# Nanobody substitutions against 4a-hydroxytetrahydrobiopterin dehydratase

The starting design is a 116-residue nanobody (VHH), modelled against the edge of a strand in the target, 4a-hydroxytetrahydrobiopterin dehydratase.

Target sequence: MLMNLAEISKRMQRLKGWALEQNSIEKIFEFSSFKRAINFVNQVADIAENKEHHPDMIISYRIVRLSLSTHSEKTVTEKDFEVAEEIDKISL

Starting nanobody: QVQLVESGGGLVRTGGSLRLSCAASGSNPAISRAKWYRQAPGLQREWIATIYQVEGVDYASSVEGRFTGSRENEETVYLYLNNLEPEDTAVYYCEVTNLFLGKTYWGQGTQVTVSS

Backbone model:
């Protein structure tokens, strides 16, 4: 079910440092090393497989950019927020 | 633009403790990564700690075990200074990187003075 703007705003308030773009929610992370960044990406992959909903990921050395959207709806949905909330719980 | 305000410095006796804070404000004031530095009179600026989003905090060996960095939220970080010694006397600065803006900001510093 599609979300209205008020629902999106409420869910954004529960997230830690995600930005709302036109059709996605995005976050950029910096790590102390490339291997730490890859460790993080592997944990994101586990969440994505469990939820059956996958972010776009851009890895530039120690920087990881994550983007979540629901491509079939061309916007963000509950699934995007569920994955983002789990990503916010990752510790290394 | 982002403004940074360090606070919490002051005069304290040897063995005392202080909590420094670094708060970002303005438009888009997110702290992606924060670093704490200090500079004593006549000395080079010294890196103390780096606070990440996920990894926690890295420390310089000179303060490890005595200082603790933490993130309050996306706009505020702290540095807890414990078991202070006179050689910890310095101006303490925070440096904040906002990855969405691609910019790095410095605060004006907060003075810490440790007396015998």
């Amino acid at each position: 079910m599609l979300m209205n703007l008020a629902e999106i705003s409420k869910r954004m308030q529960r997230l830690k440092g995600w930005a709302l773009e036109q059709n996605s929610i995005e976050k950029i992370f910096e790590f102390s090393s490339f291997k730490r960044a890859i460790n993080f990406v592997n944990q994101v992959a586990d969440i994505a497989e469990n939820k059956e909903h996958h972010p776009d990921m851009i890895i530039s050395y120690r920087i990881v950019r994550l983007s979540l959207s629901t491509h079939s709806e061309k916007t963000v949905t509950e699934k995007d927020f569920e994955v983002a909330e789990e990503i916010d719980k990752i510790s290394l | 633009q982002v403004q940074l305000v360090e606070s919490g410095g002051g005069l304290v006796r040897t063995g005392g403790s202080l909590r420094l804070s670094c708060a970002a404000s303005g438009s888009n004031p997110a702290i992606s990564r924060a670093k704490w530095y200090r500079q004593a009179p006549g000395l080079q600026r010294e890196w103390i700690a780096t606070i990440y989003q996920v990894e926690g905090v890295d420390y310089a060996s000179s303060v490890e075990g005595r200082f603790t960095g933490s993130r309050e939220n996306e706009e505020t970080v702290y540095l807890y200074l414990n078991n202070l010694e006179p050689e910890d006397t310095a101006v303490y600065y925070c440096e904040v990187t906002n990855l969405f803006l691609g910019k790095t900001y410095w605060g004006q510093g907060t003075q810490v003075t440790v007396s015998s």

Residues are numbered sequentially along each chain, without an antibody numbering scheme. All structures and binding outcomes here come from computation, not measurement.

The binder's CDR2 makes most of the contacts: Y52, Q53, V54 and E55 follow the target from I28 to S32, with V54 also reaching a hydrophobic patch and E55 a helix. In CDR3, L99 and F100 rest on the target around I28. CDR1 supplies a salt bridge from R33 to target E30, and framework residue E74 lies against target K16 and G17.

Each trial alters the baseline, the best design so far. Substitutions are always in the binder, and the residues they touch belong to the target.

## Trial 1: R33Y+E55Q

R33 in CDR1 forms a salt bridge with target E30. E55 in CDR2 forms one with target R36, packs against F31 and hydrogen-bonds to S32. Following R33Y+E55Q, the binder is predicted to bind far more weakly.

No reliable pose emerges. Removing both salt bridges is a plausible cause, but the substitutions cannot be judged separately.

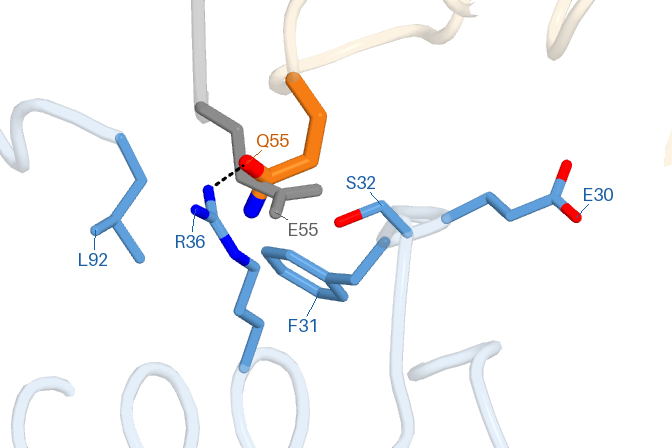
E55Q beside target E30, F31, S32 and R36, with the old side chain gray, the new one orange and target residues blue. Each close-up shows one of several predicted models, with close polar atoms joined by dashes; only those that persist from model to model count as bonds in the text.

## Trial 2: V54L

V54 in CDR2 sits against the target's hydrophobic patch of F29, F31, F40, I90 and L92. Carrying V54L, the design is probably a weaker binder than the baseline.

Leucine keeps the phenylalanines but loses I90 and L92, while binder F100 slips off target E26 and K27. The longer side chain may fit poorly enough to shift the whole nanobody.

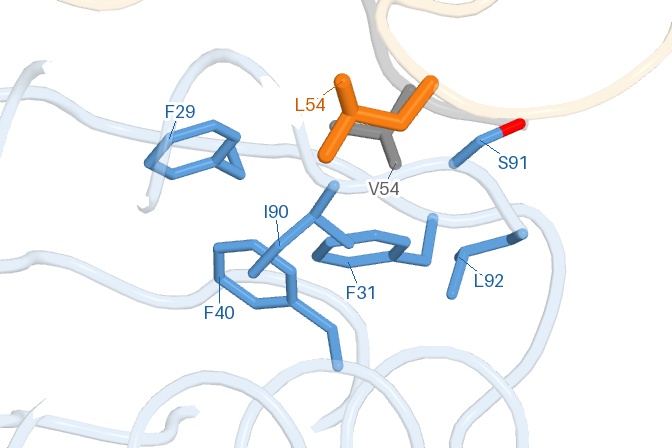
V54L with target F29, F31, F40, I90 and L92.

## Trial 3: L99F

L99 in CDR3 packs against target I28 and F29. Versus the baseline, the L99F variant is probably much the weaker binder.

The ring touches I28 and E30 but not F29, and neighbouring binder F100 loses target E26 and I28. A rigid aromatic group seems to disturb how CDR3 lies on the strand.

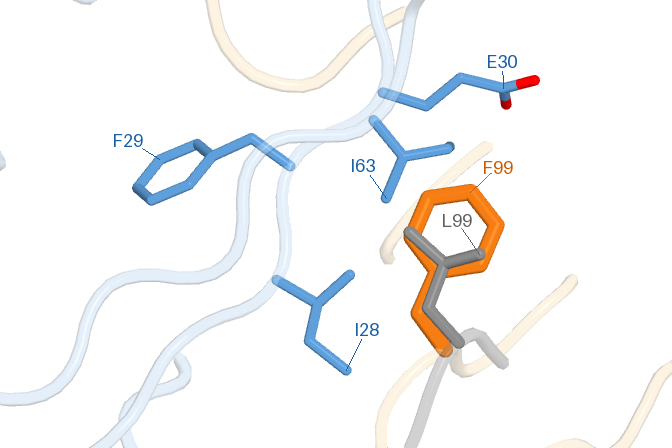
L99F with target I28, F29, E30 and I63.

## Trial 4: A30S+R33L

Both positions are in CDR1, where A30 has no steady contact and R33 pairs with target E30. Following A30S+R33L, the binder is expected to bind more strongly, and this becomes the baseline.

Binder S30 grazes target G17, and L33 only brushes target E30. Binder F100 trades target E26 and K27 for E21. The salt bridge appears dispensable, though these light contacts do not explain the gain and neither substitution can take sole credit.

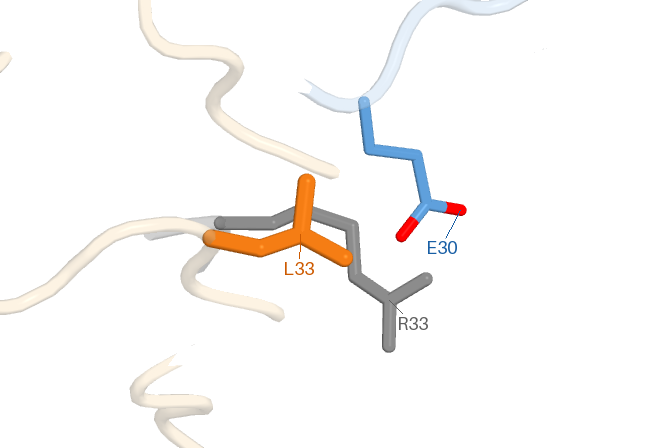
R33L beside target E30.

## Trial 5: D58E

D58 in CDR2 makes glancing contact with target S32. Carrying D58E, the design is probably a stronger binder than the baseline, which it replaces.

Glutamate keeps the charge and makes no steady contact. Binder F100 returns from target E21 to E26 and K27, and L99 loses a contact with target E30. Any benefit is presumably indirect, perhaps through loop shape.

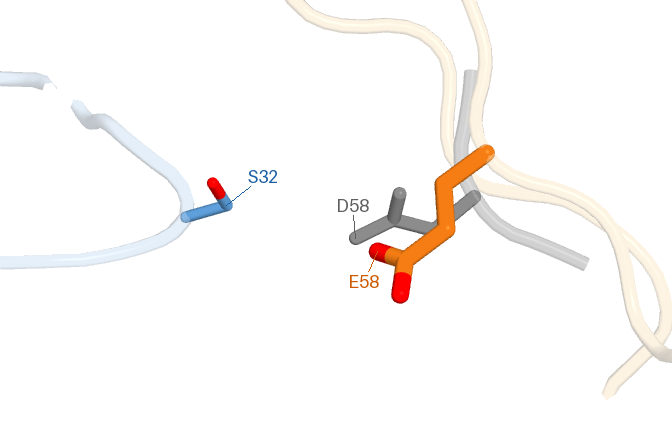
D58E near target S32.

## Trial 6: Q53L+E55Y

Q53 in CDR2 hydrogen-bonds to the backbone of target I28 and E30 and packs against F29. E55 bonds to target S32 and R36. Versus the baseline, the Q53L+E55Y variant is probably a far weaker binder.

The model finds no dependable placement. Leucine's side chain cannot hydrogen-bond and tyrosine cannot supply the salt bridge, so either loss could be responsible.

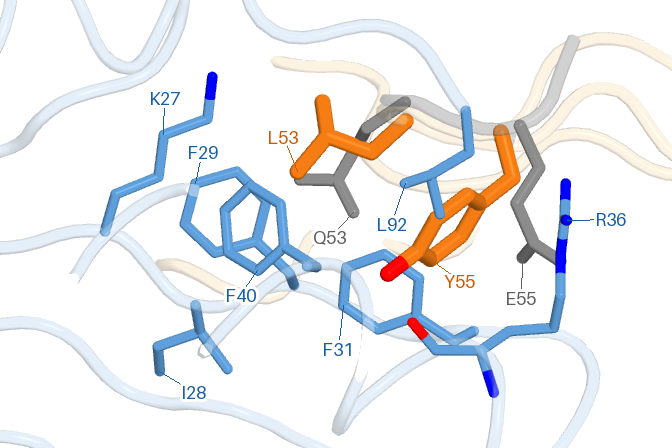
Q53L+E55Y laid onto the earlier design's pose, with target I28, F29, F31 and R36.

## Trial 7: P29S+V57T+T97I+F100W

Binder P29, V57 and T97, in CDR1, CDR2 and CDR3 respectively, have no steady target contact. F100 in CDR3 rests on target A19, E26, K27 and I28. Following these substitutions, predicted binding is stronger, and all four enter the baseline.

W100 keeps A19, E26 and I28, gives up K27 and adds E21 and R65. Binder L33, Y52 and L99 now pack against target E30. The broad indole ring may cover this surface better, although the other three substitutions could contribute without touching the target.

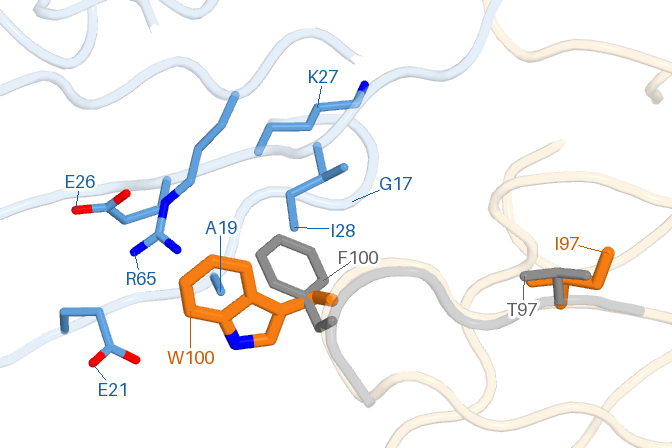
F100W and T97I with target A19, E21, E26, I28 and R65.

## Trial 8: Y52Q+V54M+E55Y+L99V

In CDR2, Y52 lies along target E30 to S32, V54 occupies the hydrophobic patch, and E55 bonds to S32 and R36. L99 covers target I28 to E30. Carrying all four substitutions, the design is probably a much weaker binder than the baseline.

Its pose is uncertain. With an aromatic ring, a charge and aliphatic packing all altered, no single cause can be identified.

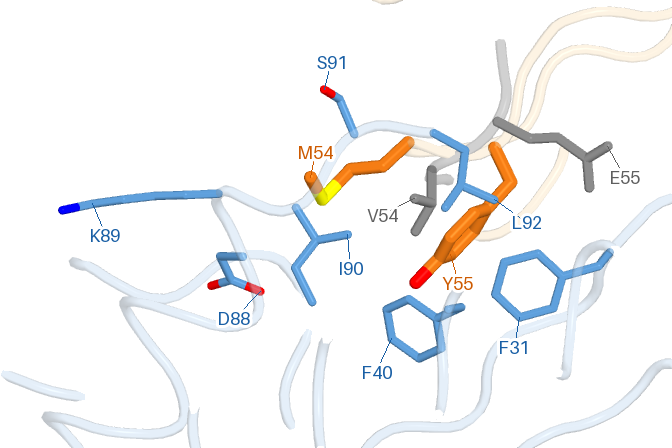
V54M and E55Y laid onto the earlier design's pose, with target F31, F40, I90 and L92.

## Trial 9: V54T

V54 contacts target F29, F31, F40, I90 and L92. Versus the baseline, the V54T variant is probably about as good a binder, and valine stays.

Threonine packs only against F29, but its backbone hydrogen-bonds to that of target L92, which may offset the lost packing. Threonine is close to valine in shape, so together with V54L this suggests that compactness matters more here than hydrophobicity alone.

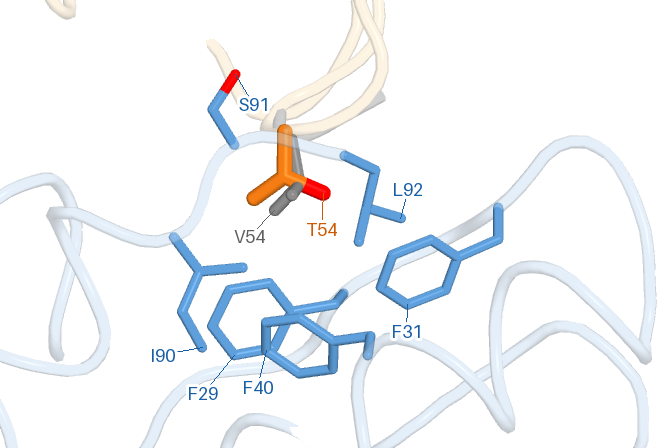
V54T with target F29, F31, F40, I90 and L92.

## Trial 10: L33G+Q53S

L33 packs against target E30, and Q53 bonds to the backbone of target I28 and E30. Following L33G+Q53S, the binder is predicted to bind much more weakly.

No convincing complex forms in the model. Glycine removes a packing side chain, and serine may be too short to stand in for glutamine.

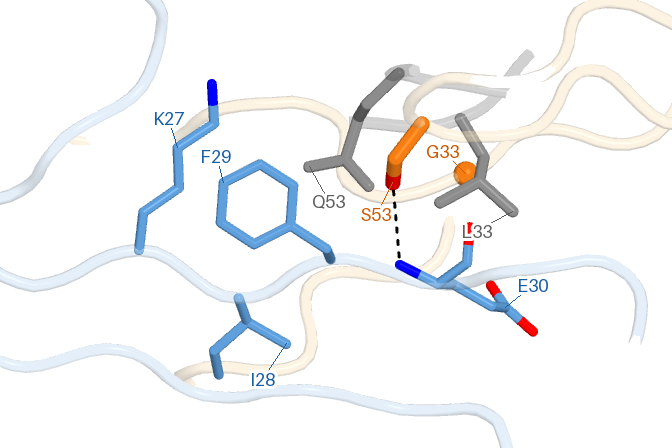
L33G+Q53S with target K27, I28, F29 and E30.

## Trial 11: L33D+V54I

L33 rests on target E30, while V54 sits in the hydrophobic patch. Carrying L33D+V54I, the design is probably a far weaker binder than the baseline.

It has no well-defined pose. Aspartate could repel E30 and isoleucine could crowd the patch, but the trial does not distinguish these effects.

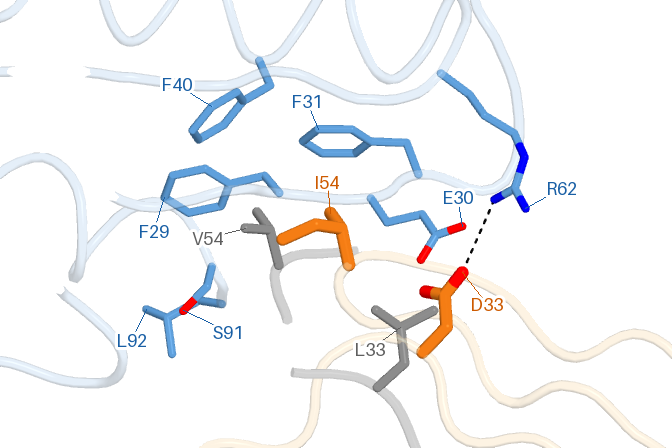
L33D+V54I with target F29, E30, F31, F40 and L92.

## Trial 12: Y52V+V54I+E55S+L99W

Y52 and L99 flank target E30, V54 meets the hydrophobic patch, and E55 bonds to target S32 and R36. Versus the baseline, this variant is probably the weaker binder by a wide margin.

The model cannot place it reliably. Smaller side chains at 52 and 55 may leave gaps, while larger ones at 54 and 99 may not fit.

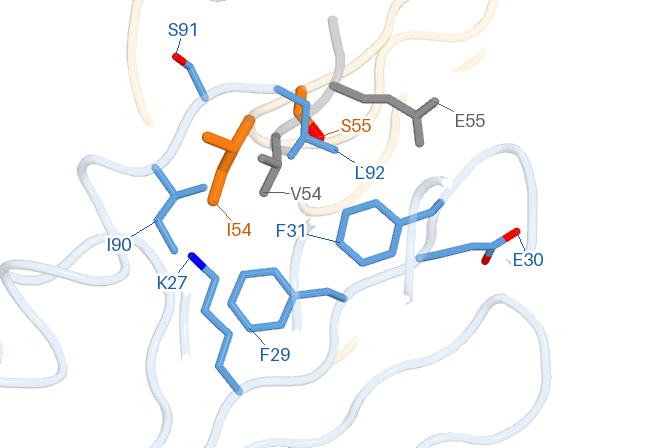
V54I and E55S laid onto the earlier design's pose, with target F29, E30, F31, I90 and L92.

## Trial 13: L99I

L99 spans target I28, F29 and E30. Following L99I, computed binding is far weaker.

Isoleucine retains only I28. It matches leucine in size but branches nearer the backbone, so shape is the likely problem. Like phenylalanine at this position, it misses F29.

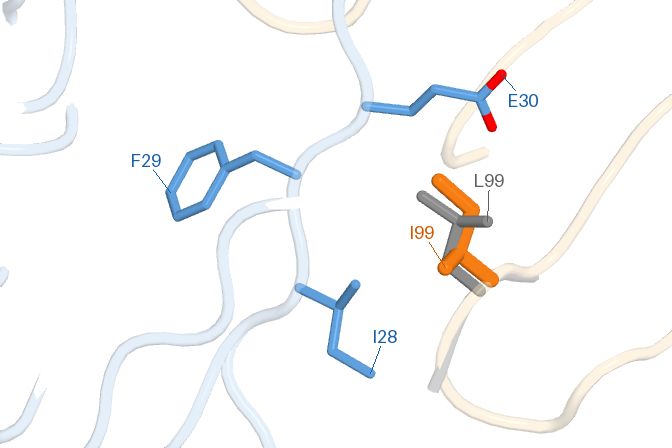
L99I with target I28, F29 and E30.

## Trial 14: Q53Y

Q53 packs against target F29 and hydrogen-bonds to the backbone on either side of it. Carrying Q53Y, the design is probably a much weaker binder than the baseline.

This substitution alone leaves the pose unresolved. Tyrosine probably cannot reproduce the fit of glutamine, whose slim amide can both donate and accept hydrogen bonds at a strand edge.

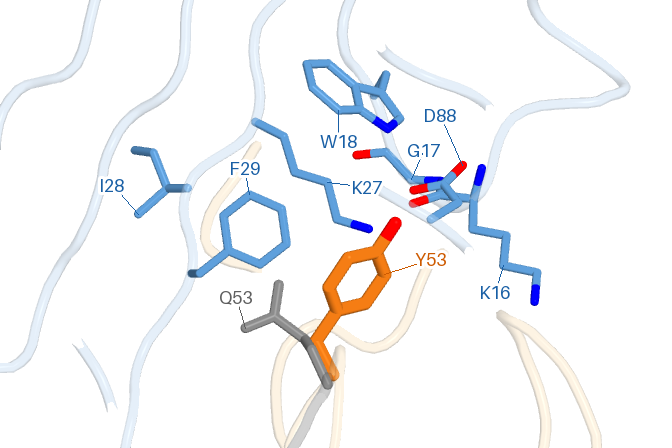
Q53Y laid onto the earlier design's pose, with target K27, I28 and F29.

## Trial 15: Y52L

Y52 lies against target E30, F31 and S32. Versus the baseline, the Y52L variant is probably a far weaker binder.

No trustworthy pose remains. Hydrophobicity alone seems insufficient, and the site may need tyrosine's flat ring, its hydroxyl or both.

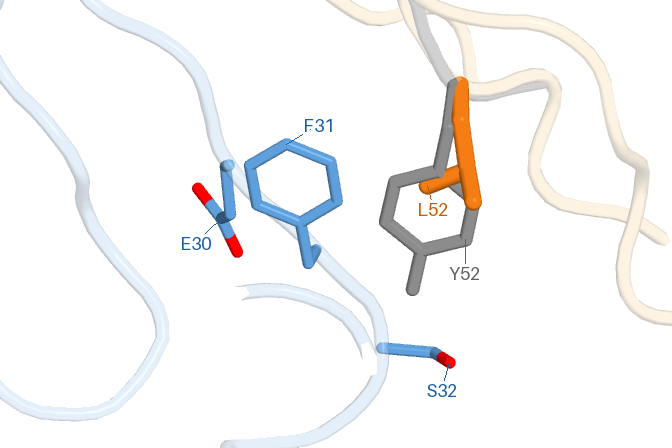
Y52L laid onto the earlier design's pose, with target E30, F31 and S32.

## Trial 16: L33Y+Q53I

L33 touches target E30, and Q53 bonds to the target strand's backbone. Following L33Y+Q53I, the binder is expected to bind far more weakly.

Its placement is again uncertain. Loss of the amide would fit the other position 53 variants, though tyrosine at 33 may also be too bulky.

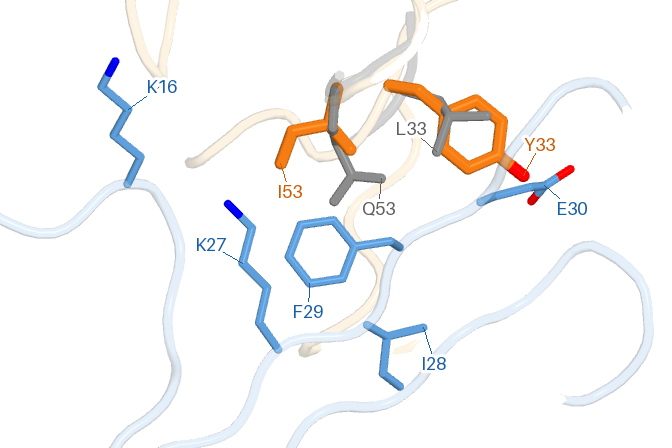
L33Y+Q53I laid onto the earlier design's pose, with target K27, I28, F29 and E30.

## Trial 17: E58I+L99Y

E58 in CDR2 at most grazes target S32, and L99 covers target I28 to E30. Carrying E58I+L99Y, the design is probably a much weaker binder than the baseline.

I58 still only brushes S32. Y99 touches target I28, E30 and I63 and hydrogen-bonds to E30, but misses F29. Binder L33 loses its packing on E30, and Q53 its backbone bond there. The ring may displace these contacts, although E58I could share responsibility.

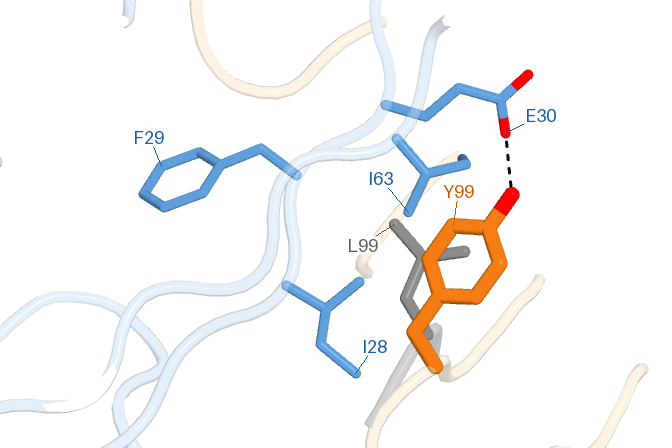
L99Y with target I28, F29, E30 and I63.

## What the target wants from a binder

The best design is the one from trial 7, carrying P29S+A30S+R33L+V57T+D58E+T97I+F100W. It has a confidently modelled interface and is predicted to bind far more strongly than the starting nanobody.

Final nanobody: QVQLVESGGGLVRTGGSLRLSCAASGSNSSISLAKWYRQAPGLQREWIATIYQVEGTEYASSVEGRFTGSRENEETVYLYLNNLEPEDTAVYYCEVINLWLGKTYWGQGTQVTVSS

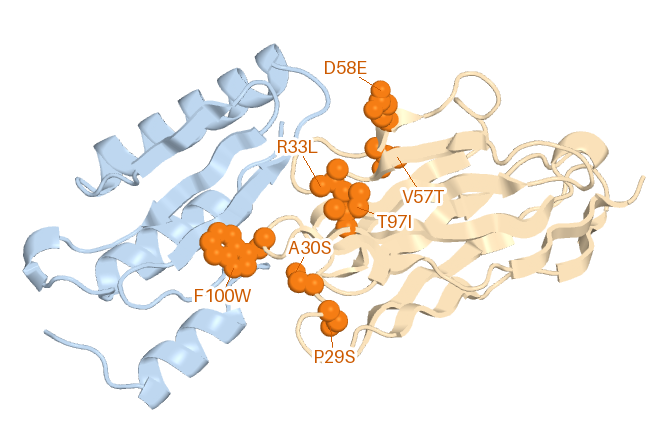
The final complex, with the target pale blue, the binder pale orange and side chains that differ from the start as orange spheres.

The predictions favor an intact CDR2 core: tyrosine at 52 along target E30 to S32, glutamine at 53 bonding to the strand's backbone, and compact valine or threonine at 54 by the hydrophobic patch. Glutamate at 55, paired with target S32 and R36, also looks worth keeping, although it is never changed alone.

In CDR3, they favor leucine at 99 against target I28 to E30. The best design also has tryptophan at 100, reaching target E21 and R65, and leucine at 33 against target E30, both introduced alongside other substitutions. At the rim, glutamate is preferred to aspartate at 58.

The predictions argue against leucine at 52 or 54, replacing the amide at 53, removing the charge at 55, and aromatic or beta-branched residues at 99. Close fit along the target strand appears to matter more than added hydrophobic bulk.